# Side-chain changes in a minibinder against purine-nucleoside phosphorylase

A site built mostly from loops poses a mixed chemical problem. A binder must cover exposed nonpolar groups, offer partners to backbone atoms that would otherwise bond to water, and accommodate nearby charges. The target here, purine-nucleoside phosphorylase, presents such a site to a helical minibinder of 71 residues. All structures and binding outcomes described are computed predictions, not measurements.

Target sequence: MPIGHPSNARSSLKPNRPDMKRILVSACLAGLPVRYDGSAKSLAGALMQTWRDEGRLVVVCPEVAAGFSTPRRPAEIQLRRNGRDVLDGTARIRDNAGADVTALFVDGARHALQQALAHGCRYALLADGSPSCGSSFIHDGTFWGVAHDASGVTAALLERHGIRVFAPDGIDELAALIDRDR

Starting binder: RRRRNLGTPEGRREERERREKMRFLQNDREELLEEVEALEEKGDLSEEERAELEEIKEYIKTINKYLKELD

Predicted structure:
């Protein structure tokens, strides 16, 4: 019944928690230690706390959902290609030992999409720079630490389905859109 | 240019990471050079194959640049 929360039932009188659209959030930004190196990348701030208290956040880790451990080997999309190329079958993802992990990343992206659709997420807030969730930059496949402006597989899949993806530095723009869609 | 501090744990870790990067790049380049050779031997390339060949060649140049920096 919580998913059927009526707009004017219990708690509908609280001005900060209307019947609301949810935000898909990568688990590391929510504070879970699920990055490839076992760390978290918590996004501090009153806004994230407000959204957490509202129950607005749908937390996902595409890589853990696909069965990757934490920690795990770093991976990069090869040949300076991007997540759309991966979805189209023209690019691969390899870890730093050379293993092809493409299918696992695609499976994780599909899980994230399913979570977003099941919870009606029109927006996602994802960590940047990863071959899955990066939305403003990803790495070039050389494991050299060199980035290029492109999206990872999960970000690309979500955008293909009309879900807007924000990196952490876009959180204020996201907040403005959330206020307008209320 | 070599900037090692092999007398410290941080320096030894950095040297191991450098060697791992070098090995990955060398193996990647070997595979890409084989792909280049296959495309060039095929001849009569489609527009997409020609674009792919040029993209791979540019990427190999990047790999060579990085390998030189590791030495």
């Amino acid at each position: 019944m919580p998913i059927g929360h009526p707009s004017n039932a219990r708690s509908s009188l609280k001005p900060n928690r209307p019947d609301m659209k949810r935000i898909l959030v990568s688990a590391c930004l929510a504070g879970l230690p699920v990055r490839y190196d076992g760390s978290a990348k918590s996004l501090a701030g009153a806004l994230m706390q407000t959204w957490r208290d509202e129950g607005r956040l749908v937390v996902v880790c595409p890589e853990v959902a696909a069965g990757f451990s934490t920690p795990r080997r770093p991976a990069e999309i090869q040949l300076r290609r991007n997540g759309r190329d991966v979805l189209d079958g023209t690019a691969r993802i390899r870890d730093n030992a050379g293993a092809d992990v493409t299918a696992l990343f695609v499976d994780g992206a599909r899980h994230a999409l399913q979570q977003a659709l099941a919870h009606g997420c029109r927006y996602a807030l994802l960590a940047d720079g990863s071959p899955s969730c990066g939305s403003s930059f990803i790495h070039d496949g050389t494991f050299w630490g060199v980035a290029h402006d492109a999206s990872g597989v999960t970000a690309a899949l979500l955008e293909r389905h009309g879900i807007r993806v924000f990196a952490p530095d876009g959180i204020d723009e996201l907040a403005a859109l959330i206020d307008r869609d209320r | 240019r070599r900037r090692r501090n092999l007398g410290t744990p941080e320096g030894r870790r950095e040297e191991r990471e450098r060697r791992e990067k070098m090995r990955f790049l060398q193996n990647d380049r070997e595979e890409l050079l084989e792909e280049v050779e296959a495309l060039e031997e095929k001849g009569d390339l489609s527009e997409e194959e020609r674009a792919e060949l040029e993209e791979i060649k540019e990427y190999i140049k990047t790999i060579n640049k990085y390998l030189k920096e590791l030495d």

In the binder's first helix, Phe24 rests against target Asn96, Gly98, Thr142 and Phe143, and Leu25 against target Thr142 and Trp144. Binder Leu32 meets target Leu79, and binder Glu31 forms a salt bridge with target Arg94.

In the second helix, Tyr59 hydrogen-bonds to the target backbone at Leu79, Asp140 and Gly141. Binder Glu55 pairs with target Arg81, while binder Tyr66, Glu69 and Leu70 gather around target Trp144. Each mutant is made from the best binder so far, called the parent, and compared with it.

1. Changing Tyr66 to His gives a mutant that scores far below the parent. The tyrosine lies against target Thr142 and Trp144, whereas with histidine the binder cannot be placed reliably. The smaller, more polar ring probably covers this patch less well. Tyr66 stays.

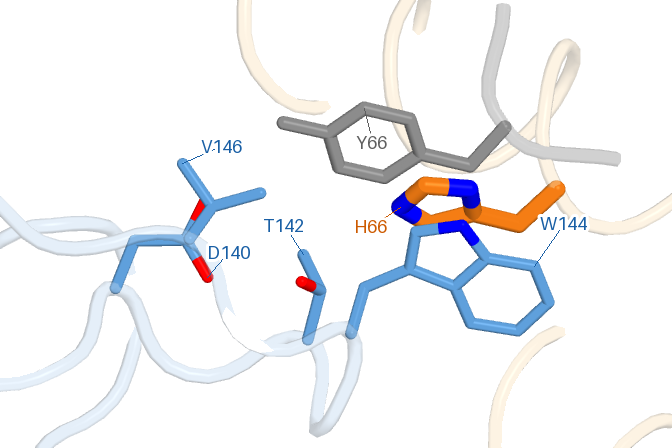
Tyr66 to His, with the old side chain in gray, the new one in orange, and target Asp140, Thr142, Trp144 and Val146 in blue. These views use one predicted model apiece and draw its polar contacts as dashes; some don't hold up in repeat predictions, and the text doesn't count them.

2. With Asn64 to Ser and Leu67 to Ile together, the modelled interaction gets much stronger. Both positions lie in the second helix, and neither keeps a steady contact with the target before or after, so contacts do not explain the gain. An effect on helix packing is possible, but neither change can be credited alone. This mutant becomes the parent.

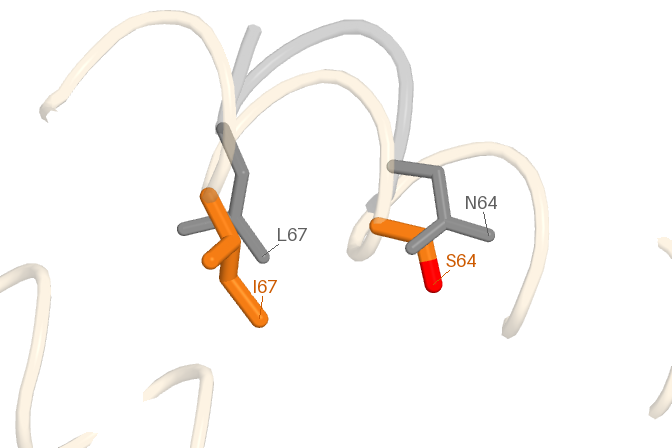
Asn64 to Ser and Leu67 to Ile, with no target residue near enough to draw.

3. Phe24 to Asn is computed to be highly unfavorable. In the current parent, the phenyl ring lies against target Asn96, Gly98 and Phe143, and the mutant has no dependable binding position. Glycine leaves the target backbone exposed to a flat ring, and a short polar amide is probably a poor substitute. Phe24 is kept.

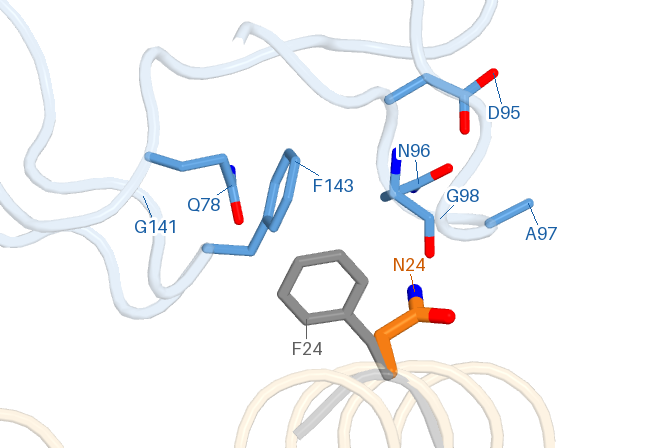
Phe24 to Asn, overlaid on the parent's pose, near target Asn96, Gly98 and Phe143.

4. The mutant combining Glu55 to Trp and Tyr66 to Trp scores far below the parent. One change removes the charge that pairs with target Arg81, and the other puts a bulkier ring where tyrosine meets target Thr142 and Trp144. No convincing complex is predicted. Either change could be responsible, and neither is kept.

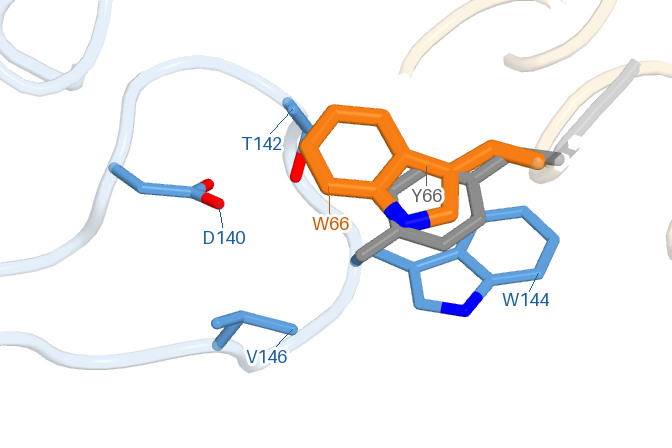
Tyr66 to Trp, overlaid on the parent's pose, with target Asp140, Thr142, Trp144 and Val146.

5. Glu69 to Ala leaves the modelled interaction essentially unchanged. Glutamate touches target Trp144 from near the end of the second helix, and alanine does too. This suggests that the contact needs only the atoms nearest the backbone, with little help from the charge. The parent retains Glu69.

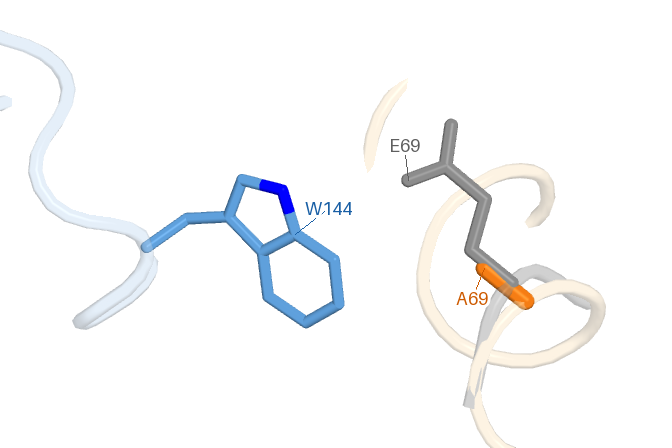
Glu69 to Ala beside target Trp144.

6. When Glu55 to Gly is paired with Ile63 to Ser, the modelled interaction gets much weaker. In the parent, Glu55 bridges to target Arg81 and Ile63 only grazes target Thr142; the mutant's placement is uncertain. Lost charge, a more flexible helix and reduced nonpolar packing are all plausible causes that this pair cannot separate. Both changes are dropped.

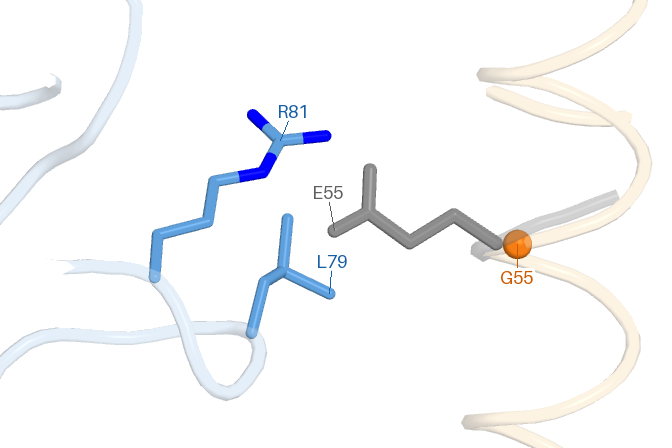
Glu55 to Gly, overlaid on the parent's pose, with target Leu79 and Arg81.

7. Lys21 to Ile with Tyr66 to Leu is computed to be strongly unfavorable. Lys21, in the first helix, makes only glancing contact with target Phe143, while Tyr66 sits against target Thr142 and Trp144. The mutant has no reliable bound arrangement. Loss of the ring is a reasonable suspect, although this pair does not isolate it. The parent stands.

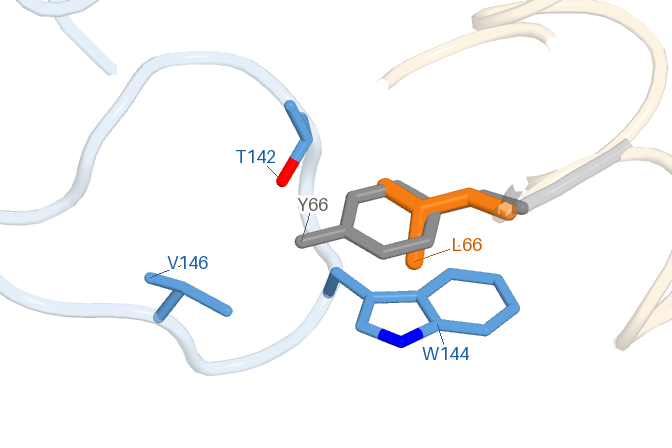
Tyr66 to Leu, overlaid on the parent's pose, with target Thr142, Trp144 and Val146.

8. Asp28 to Thr scores above the parent. The aspartate, in the first helix, lightly touches target Gln78 and Arg94, and threonine brushes only Gln78. Elsewhere, binder Tyr59 regains the hydrogen bond to the backbone of target Leu79 seen in the starting design, and loses the one to Gly141. The neutral, branched side chain may let the binder settle a little differently, though its own slight contact does not explain the gain. Thr28 joins Ser64 and Ile67 in the new parent.

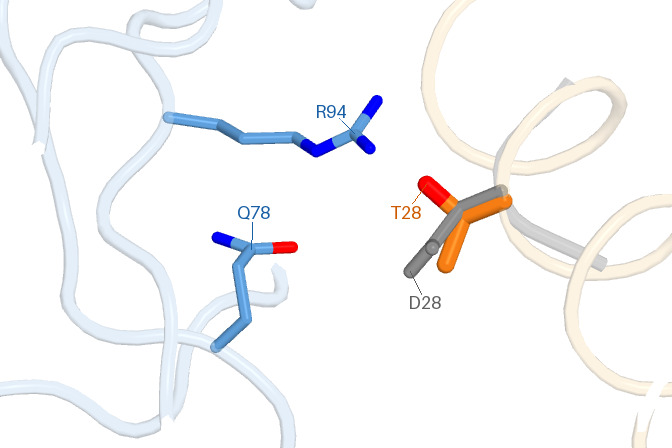
Asp28 to Thr near target Gln78 and Arg94.

9. Changing Tyr59 to Gln makes the modelled interaction much weaker. The tyrosine hydrogen-bonds to the backbone of target Leu79 and Asp140 while lying against Leu79 and Thr142. With glutamine, no trustworthy placement emerges. An amide can form hydrogen bonds, but it probably lacks the reach and rigid surface needed here. Tyr59 remains.

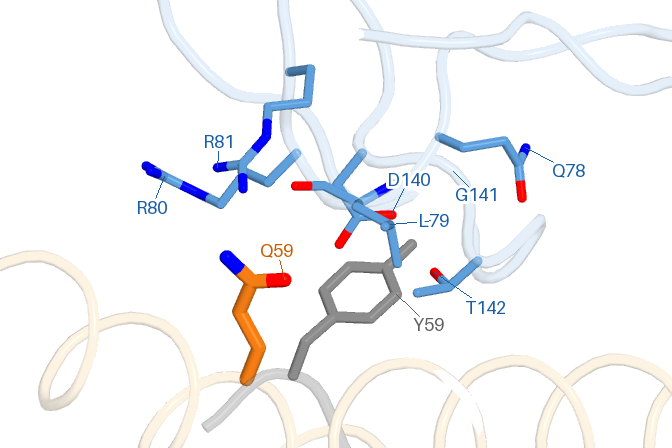
Tyr59 to Gln among target Leu79, Asp140, Gly141 and Thr142.

10. The Tyr59 to Met mutant scores far below the parent. Methionine still touches target Leu79, but the backbone hydrogen bonds and the contact with target Thr142 disappear. Binder Phe24 picks up contact with Thr142, while binder Glu52 loses a salt bridge that it makes to target Arg81 in the parent. Taken with glutamine, this suggests that the position needs both a ring and a polar tip. The change is discarded.

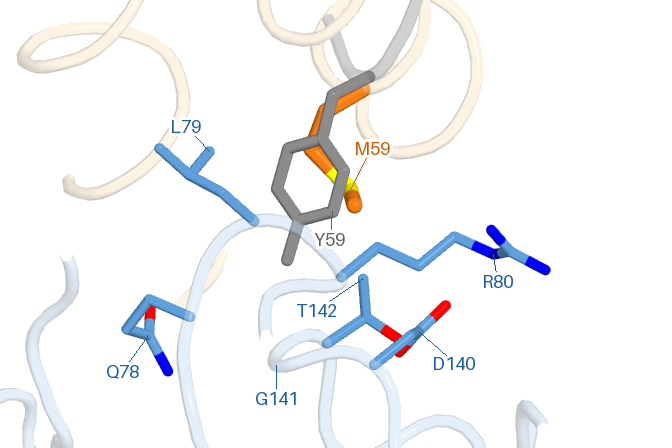
Tyr59 to Met among target Leu79, Arg80, Asp140 and Thr142.

11. Leu70 to Tyr is computed to be unfavorable. Both side chains lie against target Trp144, so the contacts offer no clear reason. Leucine may simply fit this end of the helix better than a larger ring does, and it is retained.

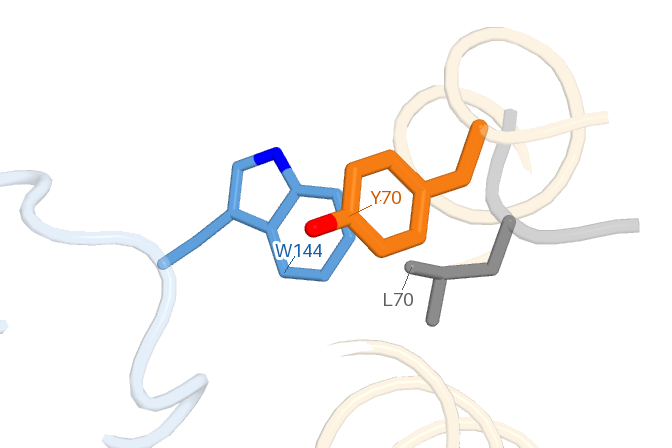
Leu70 to Tyr beside target Trp144.

12. With Leu25 to Ser and Tyr66 to Trp, the modelled interaction gets far weaker. Both original residues cover target Thr142 and Trp144, one from each helix, and the mutant cannot be positioned with confidence. Serine offers less nonpolar surface, and tryptophan may crowd the site. Both mutants containing Trp66 fare poorly, but each carries another change, so its share is unresolved. The parent is unchanged.

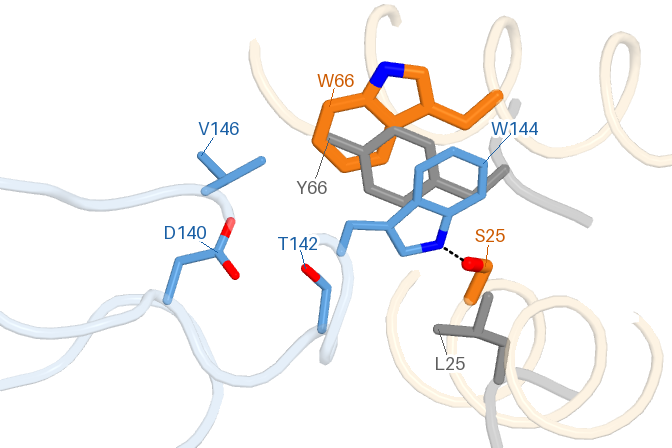
Tyr66 to Trp and Leu25 to Ser, with target Asp140, Thr142, Trp144 and Val146.

13. Tyr66 to Leu, made alone, scores far below the parent. The ring that meets target Thr142 and Trp144 is gone, and the predicted complex is unreliable. This change is therefore enough to cause a large loss without Lys21 to Ile. Nonpolar character alone seems insufficient here, and Tyr66 stays.

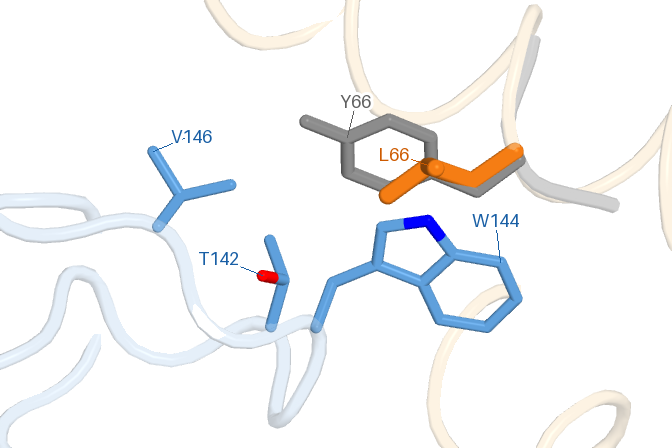
Tyr66 to Leu near target Thr142, Trp144 and Val146.

14. Phe24 to Leu greatly weakens the modelled interaction. The parent's contacts with target Asn96, Gly98 and Phe143 give way to an uncertain placement. Since neither polar asparagine nor nonpolar leucine can stand in, the size and flat face of the ring probably matter. Phe24 is retained.

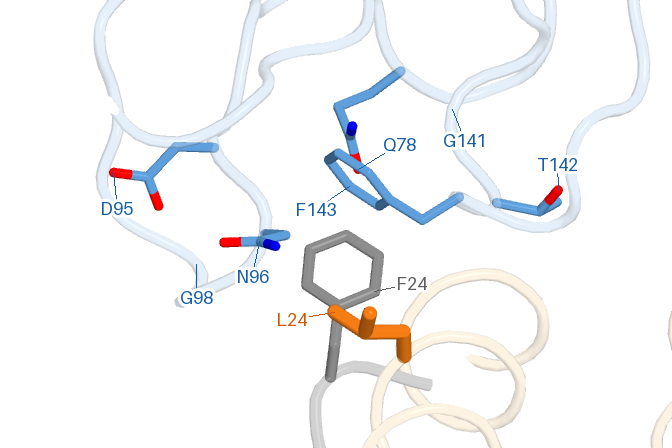
Phe24 to Leu near target Asn96, Gly98, Thr142 and Phe143.

15. Tyr66 to Arg is computed to be highly unfavorable. Arginine can in principle stack on tryptophan, yet when it replaces the ring beside target Thr142 and Trp144, no well-defined complex results. With histidine and leucine also faring poorly, the patch appears to prefer a neutral aromatic ring of tyrosine's size. The change is not kept.

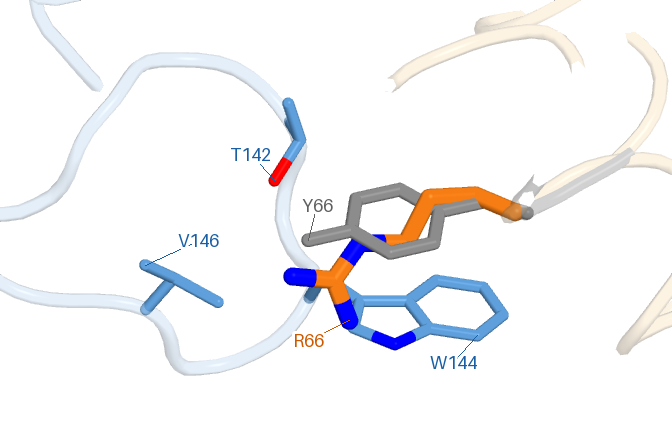
Tyr66 to Arg, overlaid on the parent's pose, with target Thr142, Trp144 and Val146.

The best design overall is mutant 8, which carries Asp28 to Thr, Asn64 to Ser and Leu67 to Ile. It scores far above the starting binder, and its interface is predicted with confidence.

Final binder: RRRRNLGTPEGRREERERREKMRFLQNTREELLEEVEALEEKGDLSEEERAELEEIKEYIKTISKYIKELD

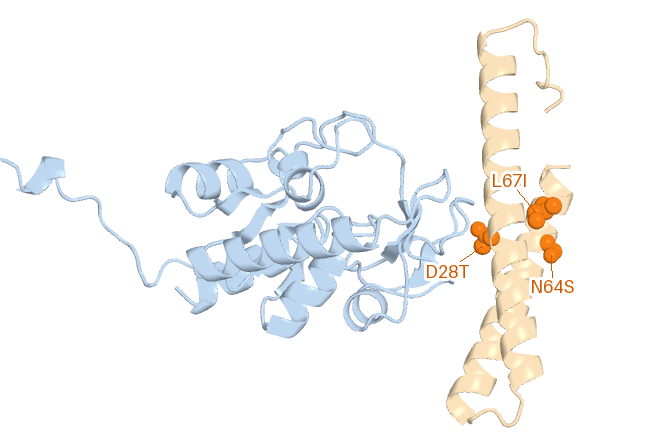
The final complex, with the target in pale blue, the binder in pale orange, and side chains that differ from the start as orange spheres.

Against this target, the predictions favor an interface carried by aromatic side chains at binder positions 24, 59 and 66. Phe24 supplies a flat face for target Asn96, Gly98 and Phe143. Tyr59 combines ring packing with hydrogen bonds to the backbone of target Leu79 and Asp140. Tyr66 covers target Thr142 and Trp144. Beside that tryptophan, binder position 70 does better with leucine than tyrosine, while position 69 accepts glutamate or alanine.

Around these anchors, the best design keeps nonpolar Leu25 and Leu32, with Glu31 facing target Arg94 and both Glu52 and Glu55 facing target Arg81, although none of these is tested alone. The predictions also favor Thr28 at the edge of the interface and the pair Ser64 and Ile67 outside it. They disfavor trading the aromatic anchors for smaller, aliphatic or charged side chains, and the paired changes give reason for caution about enlarging Tyr66 or giving up Leu25 or Glu55.